# Mutating an antibody Fv against a Ras-associating domain-containing protein

The target is a Ras-associating domain-containing protein from Neoptera: MVPIIVRVICEDVITDVPITPETTCYDVVECCRDPGDDLCNLVQIWRNYERILRSEDKPLEILQEWGPQQDEVKFVLRYTVLSKPDNLVKSEILINAK

The starting Fv, with heavy (HC) and light (LC) chains each numbered sequentially: VH: QVQLQQSGPEVVKPGASVKMSCKASGYTFTSYYMHWVRQKPGQGLDWIGYINLYDGSTDYDEKFKGKATLTSDTSTSTAYMELSSLRSEDTAVYYCARPLPDPDISGIIGYWGQGTLVTVSS VL: DIVMTQSPDSLAVSLGERVTMNCKSSQSLYLKPFKQNLLAWYQQKPGQSPKLLIYWASTRESGVPDRFSGSGSGTDFTLTISSVQAEDVAVYYCQQSLGDHTFGGGTKLEIK

Folding the sequences together gives this model.
Amino acid sequence: MVPIIVRVICEDVITDVPITPETTCYDVVECCRDPGDDLCNLVQIWRNYERILRSEDKPLEILQEWGPQQDEVKFVLRYTVLSKPDNLVKSEILINAK
Amino acid sequence: QVQLQQSGPEVVKPGASVKMSCKASGYTFTSYYMHWVRQKPGQGLDWIGYINLYDGSTDYDEKFKGKATLTSDTSTSTAYMELSSLRSEDTAVYYCARPLPDPDISGIIGYWGQGTLVTVSS
Amino acid sequence: DIVMTQSPDSLAVSLGERVTMNCKSSQSLYLKPFKQNLLAWYQQKPGQSPKLLIYWASTRESGVPDRFSGSGSGTDFTLTISSVQAEDVAVYYCQQSLGDHTFGGGTKLEIK
Repeated sequence: MVPIIVRVICEDVITDVPITPETTCYDVVECCRDPGDDLCNLVQIWRNYERILRSEDKPLEILQEWGPQQDEVKFVLRYTVLSKPDNLVKSEILINAK
Repeated sequence: QVQLQQSGPEVVKPGASVKMSCKASGYTFTSYYMHWVRQKPGQGLDWIGYINLYDGSTDYDEKFKGKATLTSDTSTSTAYMELSSLRSEDTAVYYCARPLPDPDISGIIGYWGQGTLVTVSS
Repeated sequence: DIVMTQSPDSLAVSLGERVTMNCKSSQSLYLKPFKQNLLAWYQQKPGQSPKLLIYWASTRESGVPDRFSGSGSGTDFTLTISSVQAEDVAVYYCQQSLGDHTFGGGTKLEIK
């Protein structure tokens, strides 16, 4: 069986994470972060649209929703250092809090 | 309050380059993309491209690749656009514009600068 | 390339009249992961910068009067002004952001 890979970008570092239908975004973040790192988010980026993914979201389901456009989607690991607009708190699920 | 203050009008000769600025205030500069849009006299709006101010990456409409270059200086909260090899048909108002604050709508342009008029004449 | 076609090119109406204007795209603007149509409407008054009115085809931006409404899906979209006022004299643009962020050619609204 050929494994499905999610490419995760952090600054200039790329990590290819093998996934299954049961793999969560929490699992992907844990594969990519170093022990002791600060809180971080997995961000789905399509063109100029960004979405902070929840810990329970499943990358394979996300890719399936994108369908033919999935090759245009980037997954970026971002450590929380930015000021947030008031309404972003509702969408921020701290991946390390899972 | 969100403000985008663009540099003043430019009059240049054909073949020259121009670099205009868009100074942002009232929000965290690096949290938002910056879009650029052209409007020729008496005509509609042409999307030029954007810069992701978090990581510096850019995307351009095909007709502006090689013509426009988008950069920024985060220390001054200023975005720049350089236009090269100017011709008379490049005479236009050039706007910078910022998306709405919600991540799910971050690609929707919500706030516009006042525009920079560039006039290319001999 | 996604082509955006607006109609009519111009309108002249009396104060208080209901106005509709159309925007058609060459491809569906519905993006399933967002469950939204990536279509926005902008107002540009004479001598001013554009101002966002409507996004996601039908969501009114904060501060926009409720006489402005957007409708449609897929490839066919409509901006409606329920009762035109003098300050509504402007050019109205639709924009898609599914592809290369193209704008329509605009519809000019005048008061007769």

All structures and binding effects here are computed rather than measured, so however plausible they look, they remain predictions.

## Trial 1: HC Y33F/LC L98R

HC Tyr33 lies against target Asn48 and Glu50, hydrogen-bonding to Glu50 and the Arg47 backbone. LC Leu98 contacts target Trp46 and bonds through its backbone to Arg47.

The pair ranks worse than the start, and the model cannot place it reliably. Losing the tyrosine hydroxyl could hurt, as could adding positive charge near target Arg47, but the effects cannot be separated.

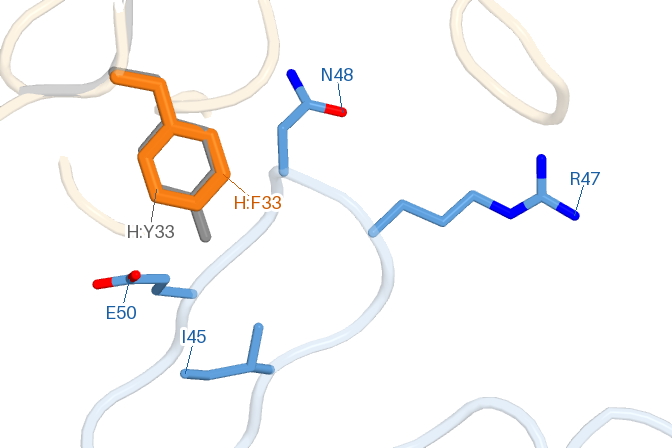
HC Y33F laid onto the earlier pose near target Arg47, Asn48 and Glu50, with the old side chain gray, the new one orange and target residues blue. Each close-up shows one of several predicted models, with close polar atoms joined by dashes; some don't hold up in repeat predictions, and the text doesn't count them.

## Trial 2: HC P101N/LC G99S

HC Pro101 has no consistent contact with the target, and LC Gly99 only grazes target Arg47.

Predicted binding is about the same, so neither mutation is kept. The pose shifts, yet HC Asn101 finds no steady partner and LC Ser99 stays peripheral, which probably explains the indifference.

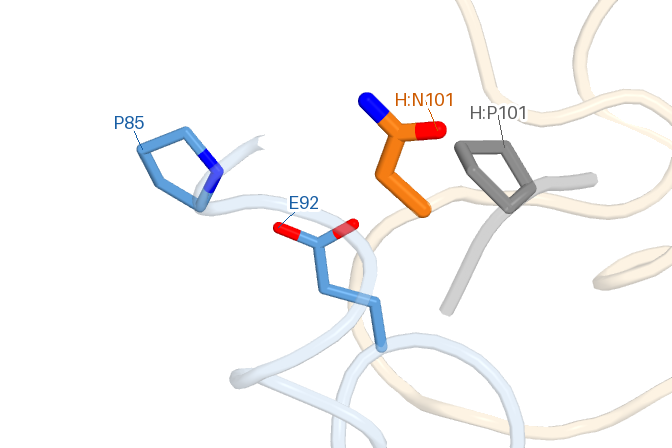
HC P101N with target Pro85 and Glu92.

## Trial 3: LC F34W

LC Phe34, in CDR-L1, nestles against target Tyr49, Arg51 and Trp66.

The calculation disfavors tryptophan and gives no dependable pose. Because the side chain remains aromatic, size or shape is the likely problem: an indole may not fit where a phenyl ring does.

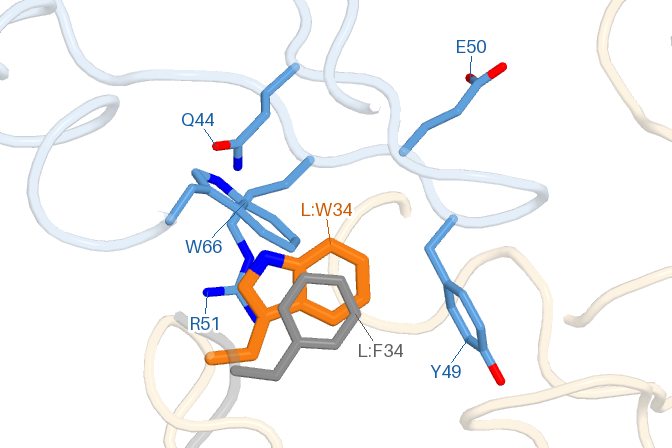
LC F34W among target Tyr49, Arg51 and Trp66.

## Trial 4: HC P101F/S106N

Both sites are in CDR-H3. HC Pro101 lacks a steady target partner, while HC Ser106 hydrogen-bonds to the backbone of target Asn48 and Glu50.

This variant is predicted to bind more weakly, and its placement is uncertain. Asparagine's longer amide may miss the bonds that a short hydroxyl makes, or phenylalanine may disturb the loop.

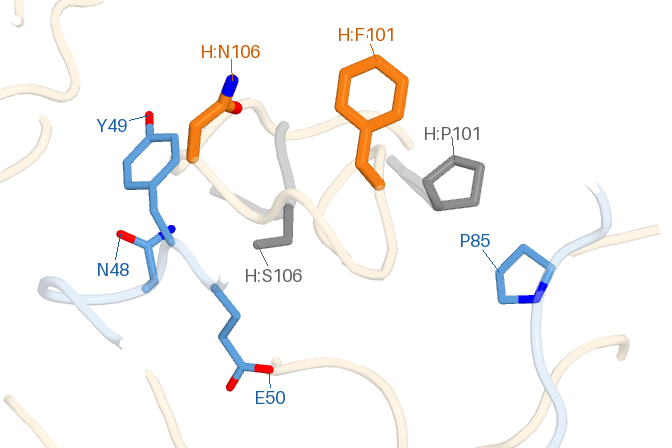
HC P101F/S106N laid onto the earlier pose, with target Asn48, Tyr49, Glu50 and Pro85.

## Trial 5: HC Y33R/LC G99S

Arginine replaces the HC tyrosine that engages target Arg47, Asn48 and Glu50, and serine replaces the LC glycine at the edge of Arg47.

By the model, binding is less likely, so the starting Fv remains the working design. No trustworthy pose emerges. Arginine could in principle pair with target Glu50, but a flexible cation may be a poor substitute for a ring with a well-placed hydroxyl.

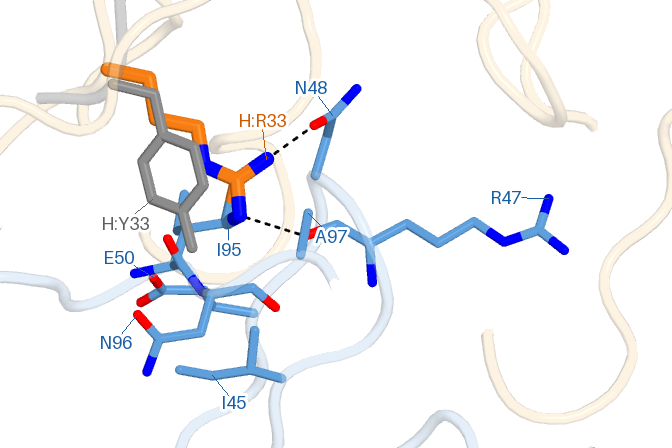
HC Y33R near target Ile45, Arg47, Asn48 and Glu50.

## Trial 6: HC P103D

HC Pro103, in CDR-H3, makes only glancing contact with target Glu50.

Predicted binding is far stronger, and this becomes the working design. HC Asp103 rests against target Arg51 and hydrogen-bonds to the Ile52 backbone, while HC Asp104 gains a backbone-to-backbone bond with target Glu50. Removing proline's constraint plausibly lets the loop align with this target strand, and a carboxylate suits both a backbone NH and a nearby arginine.

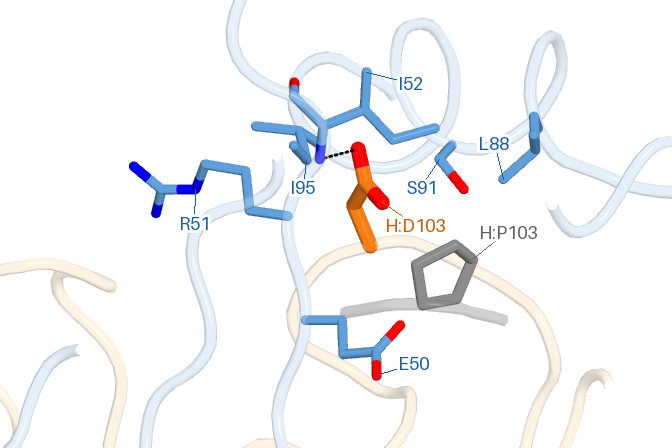
HC P103D beside target Glu50, Arg51 and Ile52.

## Trial 7: HC Y54F/LC F34Y

One ring loses a hydroxyl and another gains one. HC Tyr54 leans on target Arg78 and Leu82, and LC Phe34 on target Tyr49 and Trp66.

The variant ranks far worse, with no reliable structure to inspect. Burying a hydroxyl among the target's aromatics could be costly, although the HC mutation may contribute too.

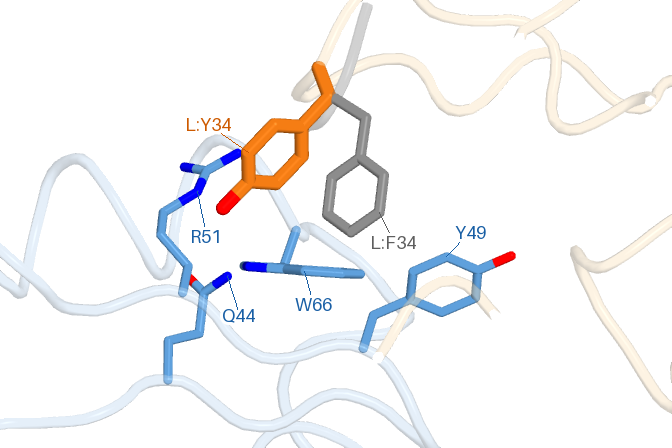
LC F34Y laid onto the earlier pose, with target Gln44, Tyr49, Arg51 and Trp66.

## Trial 8: LC L38I/R60Y

LC Leu38 sits against target Trp46 and Tyr49. LC Arg60, in CDR-L2, makes no lasting target contact.

The ranking hardly moves, and the pair is not carried forward. LC Ile38 only brushes target Tyr49 and LC Tyr60 stays unengaged, but HC Ile108 now meets Tyr49. That gain may offset the lost packing.

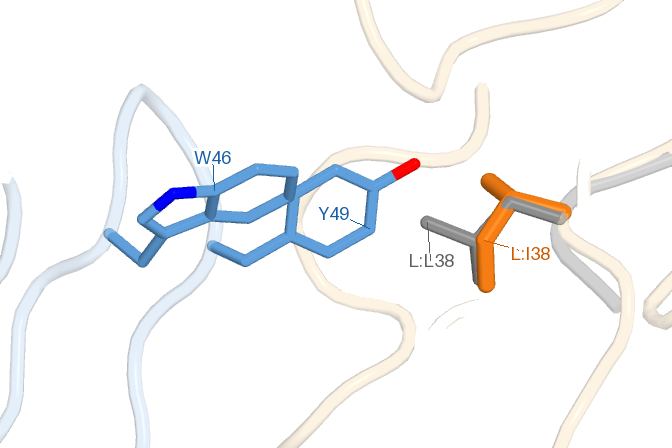
LC L38I beside target Trp46 and Tyr49.

## Trial 9: HC G107W/LC L38F

Both mutations add bulk around target Tyr49. HC Gly107 lightly touches it and target Asn48, while LC Leu38 contacts it and target Trp46.

The calculation strongly disfavors the pair and settles on no clear pose. Crowding is a reasonable guess, and replacing glycine may also restrict the CDR-H3 backbone.

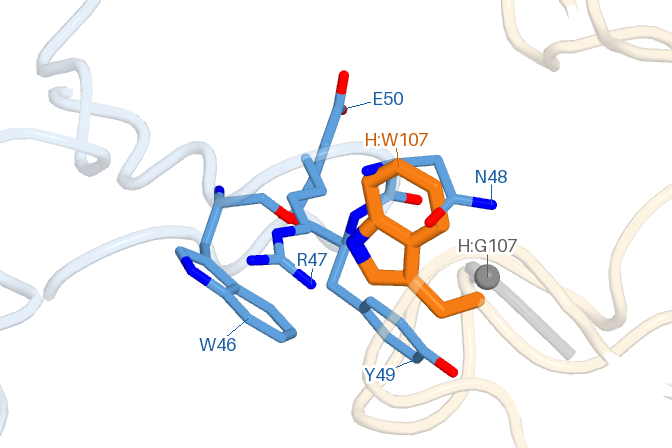
HC G107W laid onto the earlier pose, with target Trp46 through Glu50.

## Trial 10: HC I105L/S106T

HC Ile105 skims target Tyr49. In the working design, HC Ser106 hydrogen-bonds to the backbone of target Glu50.

The variant is predicted to bind more tightly, and both mutations are kept. HC Leu105 remains marginal, but HC Thr106 bonds to the backbone of target Asn48 as well as Glu50, and HC Gly107 gains a backbone bond with Asn48. Threonine's branching may steady the hydroxyl, though leucine could also help shape the loop.

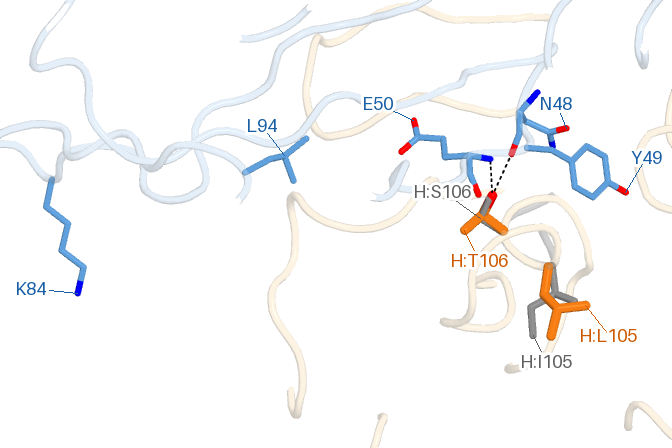
HC I105L/S106T with target Asn48, Tyr49 and Glu50.

## Trial 11: HC H35Q/Y54R

HC His35 just reaches target Asn48, and HC Tyr54, in CDR-H2, lies against target Arg78.

This pair ranks better and joins the working design. The contacts do not explain why: HC Gln35 is still marginal, HC Arg54 sits against target Arg78 despite their like charges, and LC His101 loses its hydrogen bond to target Asn48. Neither mutation can be credited alone.

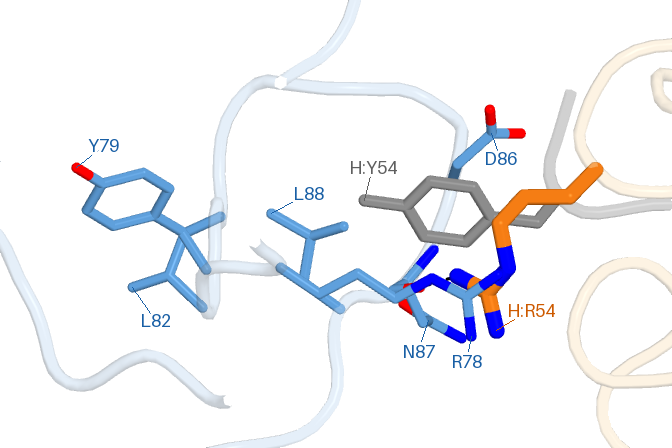
HC Y54R near target Arg78, Leu82 and Asp86.

## Trial 12: LC G99S

LC Gly99, in CDR-L3 at the fringe of target Arg47, now changes by itself.

Predicted binding is essentially unchanged, and glycine stays. Serine makes the same faint contact. Its neutrality here suggests that HC Y33R was the liability in trial 5, although the background differs.

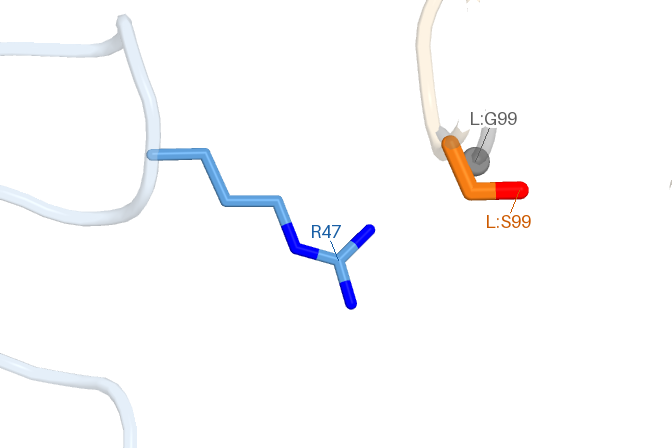
LC G99S near target Arg47, with the old binder laid onto the new pose.

## Trial 13: HC Y33F/LC L31F

HC Tyr33 contacts target Asn48 and Glu50 and hydrogen-bonds to the latter. LC Leu31 rests against target Trp46 and Trp66.

The model rates this variant less likely to bind. Both phenylalanines retain their packing partners, but the bond to target Glu50 disappears. LC Pro33 also loses contact with target Glu65, and LC Leu38 with target Tyr49. The missing hydroxyl is a suspect shared with trial 1, though the larger LC residue may also displace CDR-L1.

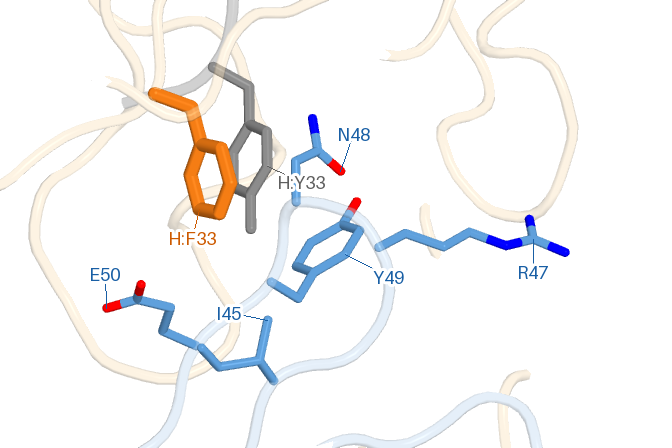
HC Y33F with target Arg47, Asn48 and Glu50.

## Trial 14: HC Y50R

HC Tyr50, in CDR-H2, presses against target Asn48.

With arginine, predicted binding is far weaker and no pose is convincing. The ring probably supports the target's Asn48 loop in a way a flexible charged chain cannot, and target Arg47 may add repulsion.

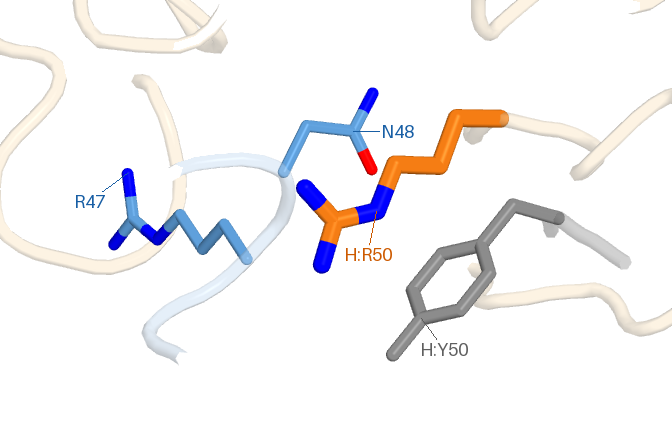
HC Y50R beside target Arg47 and Asn48.

## Trial 15: LC L31V

This shortens LC Leu31, which touches target Trp46 and Trp66.

The calculation has no real preference, so leucine is retained. Valine still reaches both tryptophans, and LC Phe34 and Leu98 pick up contact with target Trp46. The neighbors seem able to compensate for a smaller hydrophobic residue.

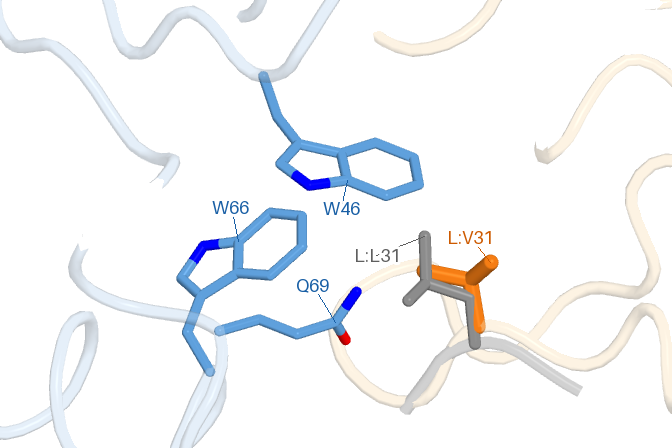
LC L31V with target Trp46, Trp66 and Gln69.

## Trial 16: HC Y33T/D103Y

HC Tyr33 engages target Asn48 and Glu50, while HC Asp103 meets target Arg51 and bonds to the Ile52 backbone.

The pair is predicted to bind far more weakly and cannot be positioned with confidence. Threonine is probably too short to replace tyrosine, and a bulky neutral ring is unlikely to mimic aspartate. Either or both could be responsible.

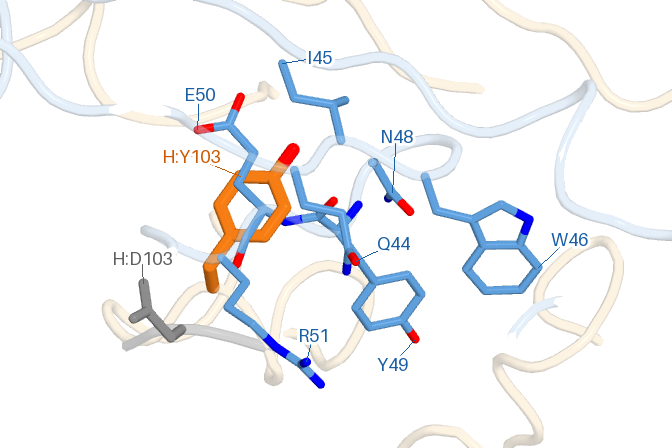
HC D103Y laid onto the earlier pose, with target Tyr49, Glu50 and Arg51.

## Trial 17: HC D103P/T106S

Both positions revert to their starting residues. HC Asp103 contacts target Arg51 and the Ile52 backbone, and HC Thr106 bonds to the backbone of target Asn48 and Glu50.

The reversion ranks far worse and is dropped. In a shifted pose, HC Ser106 keeps those backbone bonds and LC Ser97 gains packing with target Tyr49, but HC Pro103 touches target Ile52 without bonding to it. Together with trial 6, this suggests that losing aspartate is the main cost.

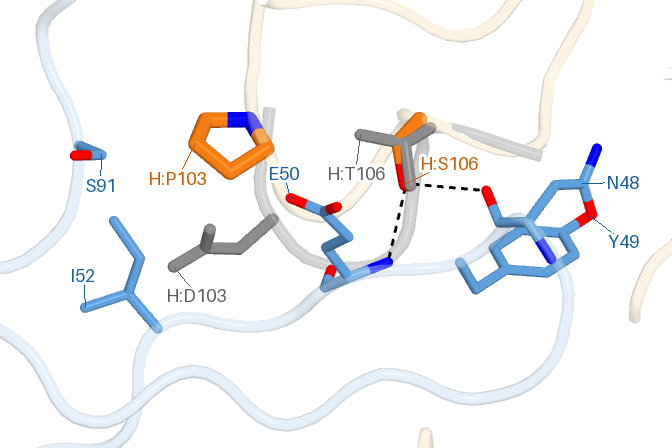
HC D103P/T106S near target Asn48, Glu50 and Ile52, with the old binder laid onto the new pose.

## The final design and what the target wants

The best design comes from trial 11 and carries HC H35Q/Y54R/P103D/I105L/S106T with an unchanged LC. It ranks far better than the start, and its interface is confidently predicted.

Final sequence: VH: QVQLQQSGPEVVKPGASVKMSCKASGYTFTSYYMQWVRQKPGQGLDWIGYINLRDGSTDYDEKFKGKATLTSDTSTSTAYMELSSLRSEDTAVYYCARPLPDDDLTGIIGYWGQGTLVTVSS VL: DIVMTQSPDSLAVSLGERVTMNCKSSQSLYLKPFKQNLLAWYQQKPGQSPKLLIYWASTRESGVPDRFSGSGSGTDFTLTISSVQAEDVAVYYCQQSLGDHTFGGGTKLEIK

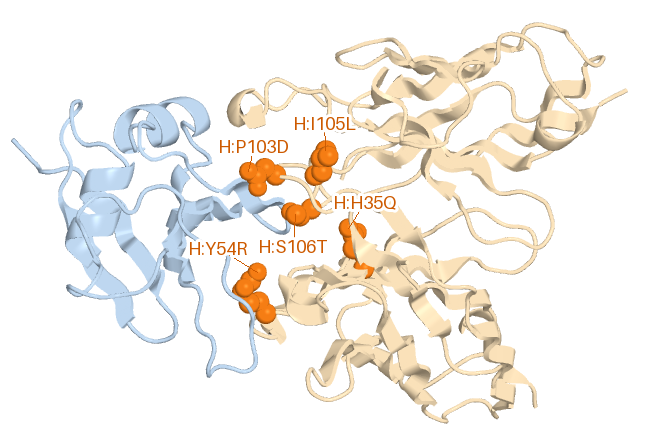
The final complex, with the target pale blue, the binder pale orange and side chains that differ from the start as orange spheres.

The predictions favor a CDR-H3 that hydrogen-bonds along the target backbone from Asn48 to Ile52. Aspartate at HC 103 is the clearest preference and the only gain isolated by a single mutation. Beside it, HC Asp104 forms a modelled salt bridge with target Arg51, while a compact hydroxyl residue at HC 106 and glycine at HC 107 supply further backbone bonds. Around target Asn48 and Glu50, tyrosine is favored at HC 50 and appears preferable at HC 33. HC I105L/S106T and H35Q/Y54R are supported only as pairs.

Against target Trp46, Tyr49 and Trp66, the predictions favor moderately sized hydrophobic residues: leucine or valine at LC 31, phenylalanine at LC 34, and leucine or isoleucine at LC 38. LC Lys35 adds a modelled salt bridge to target Glu65, though no trial tests it.

The calculations argue against proline at HC 103, arginine at HC 50 and tryptophan at LC 34. More tentatively, since the evidence comes from paired mutations, they also argue against removing the HC Tyr33 hydroxyl or adding aromatic bulk at HC 107, LC 31 or LC 38.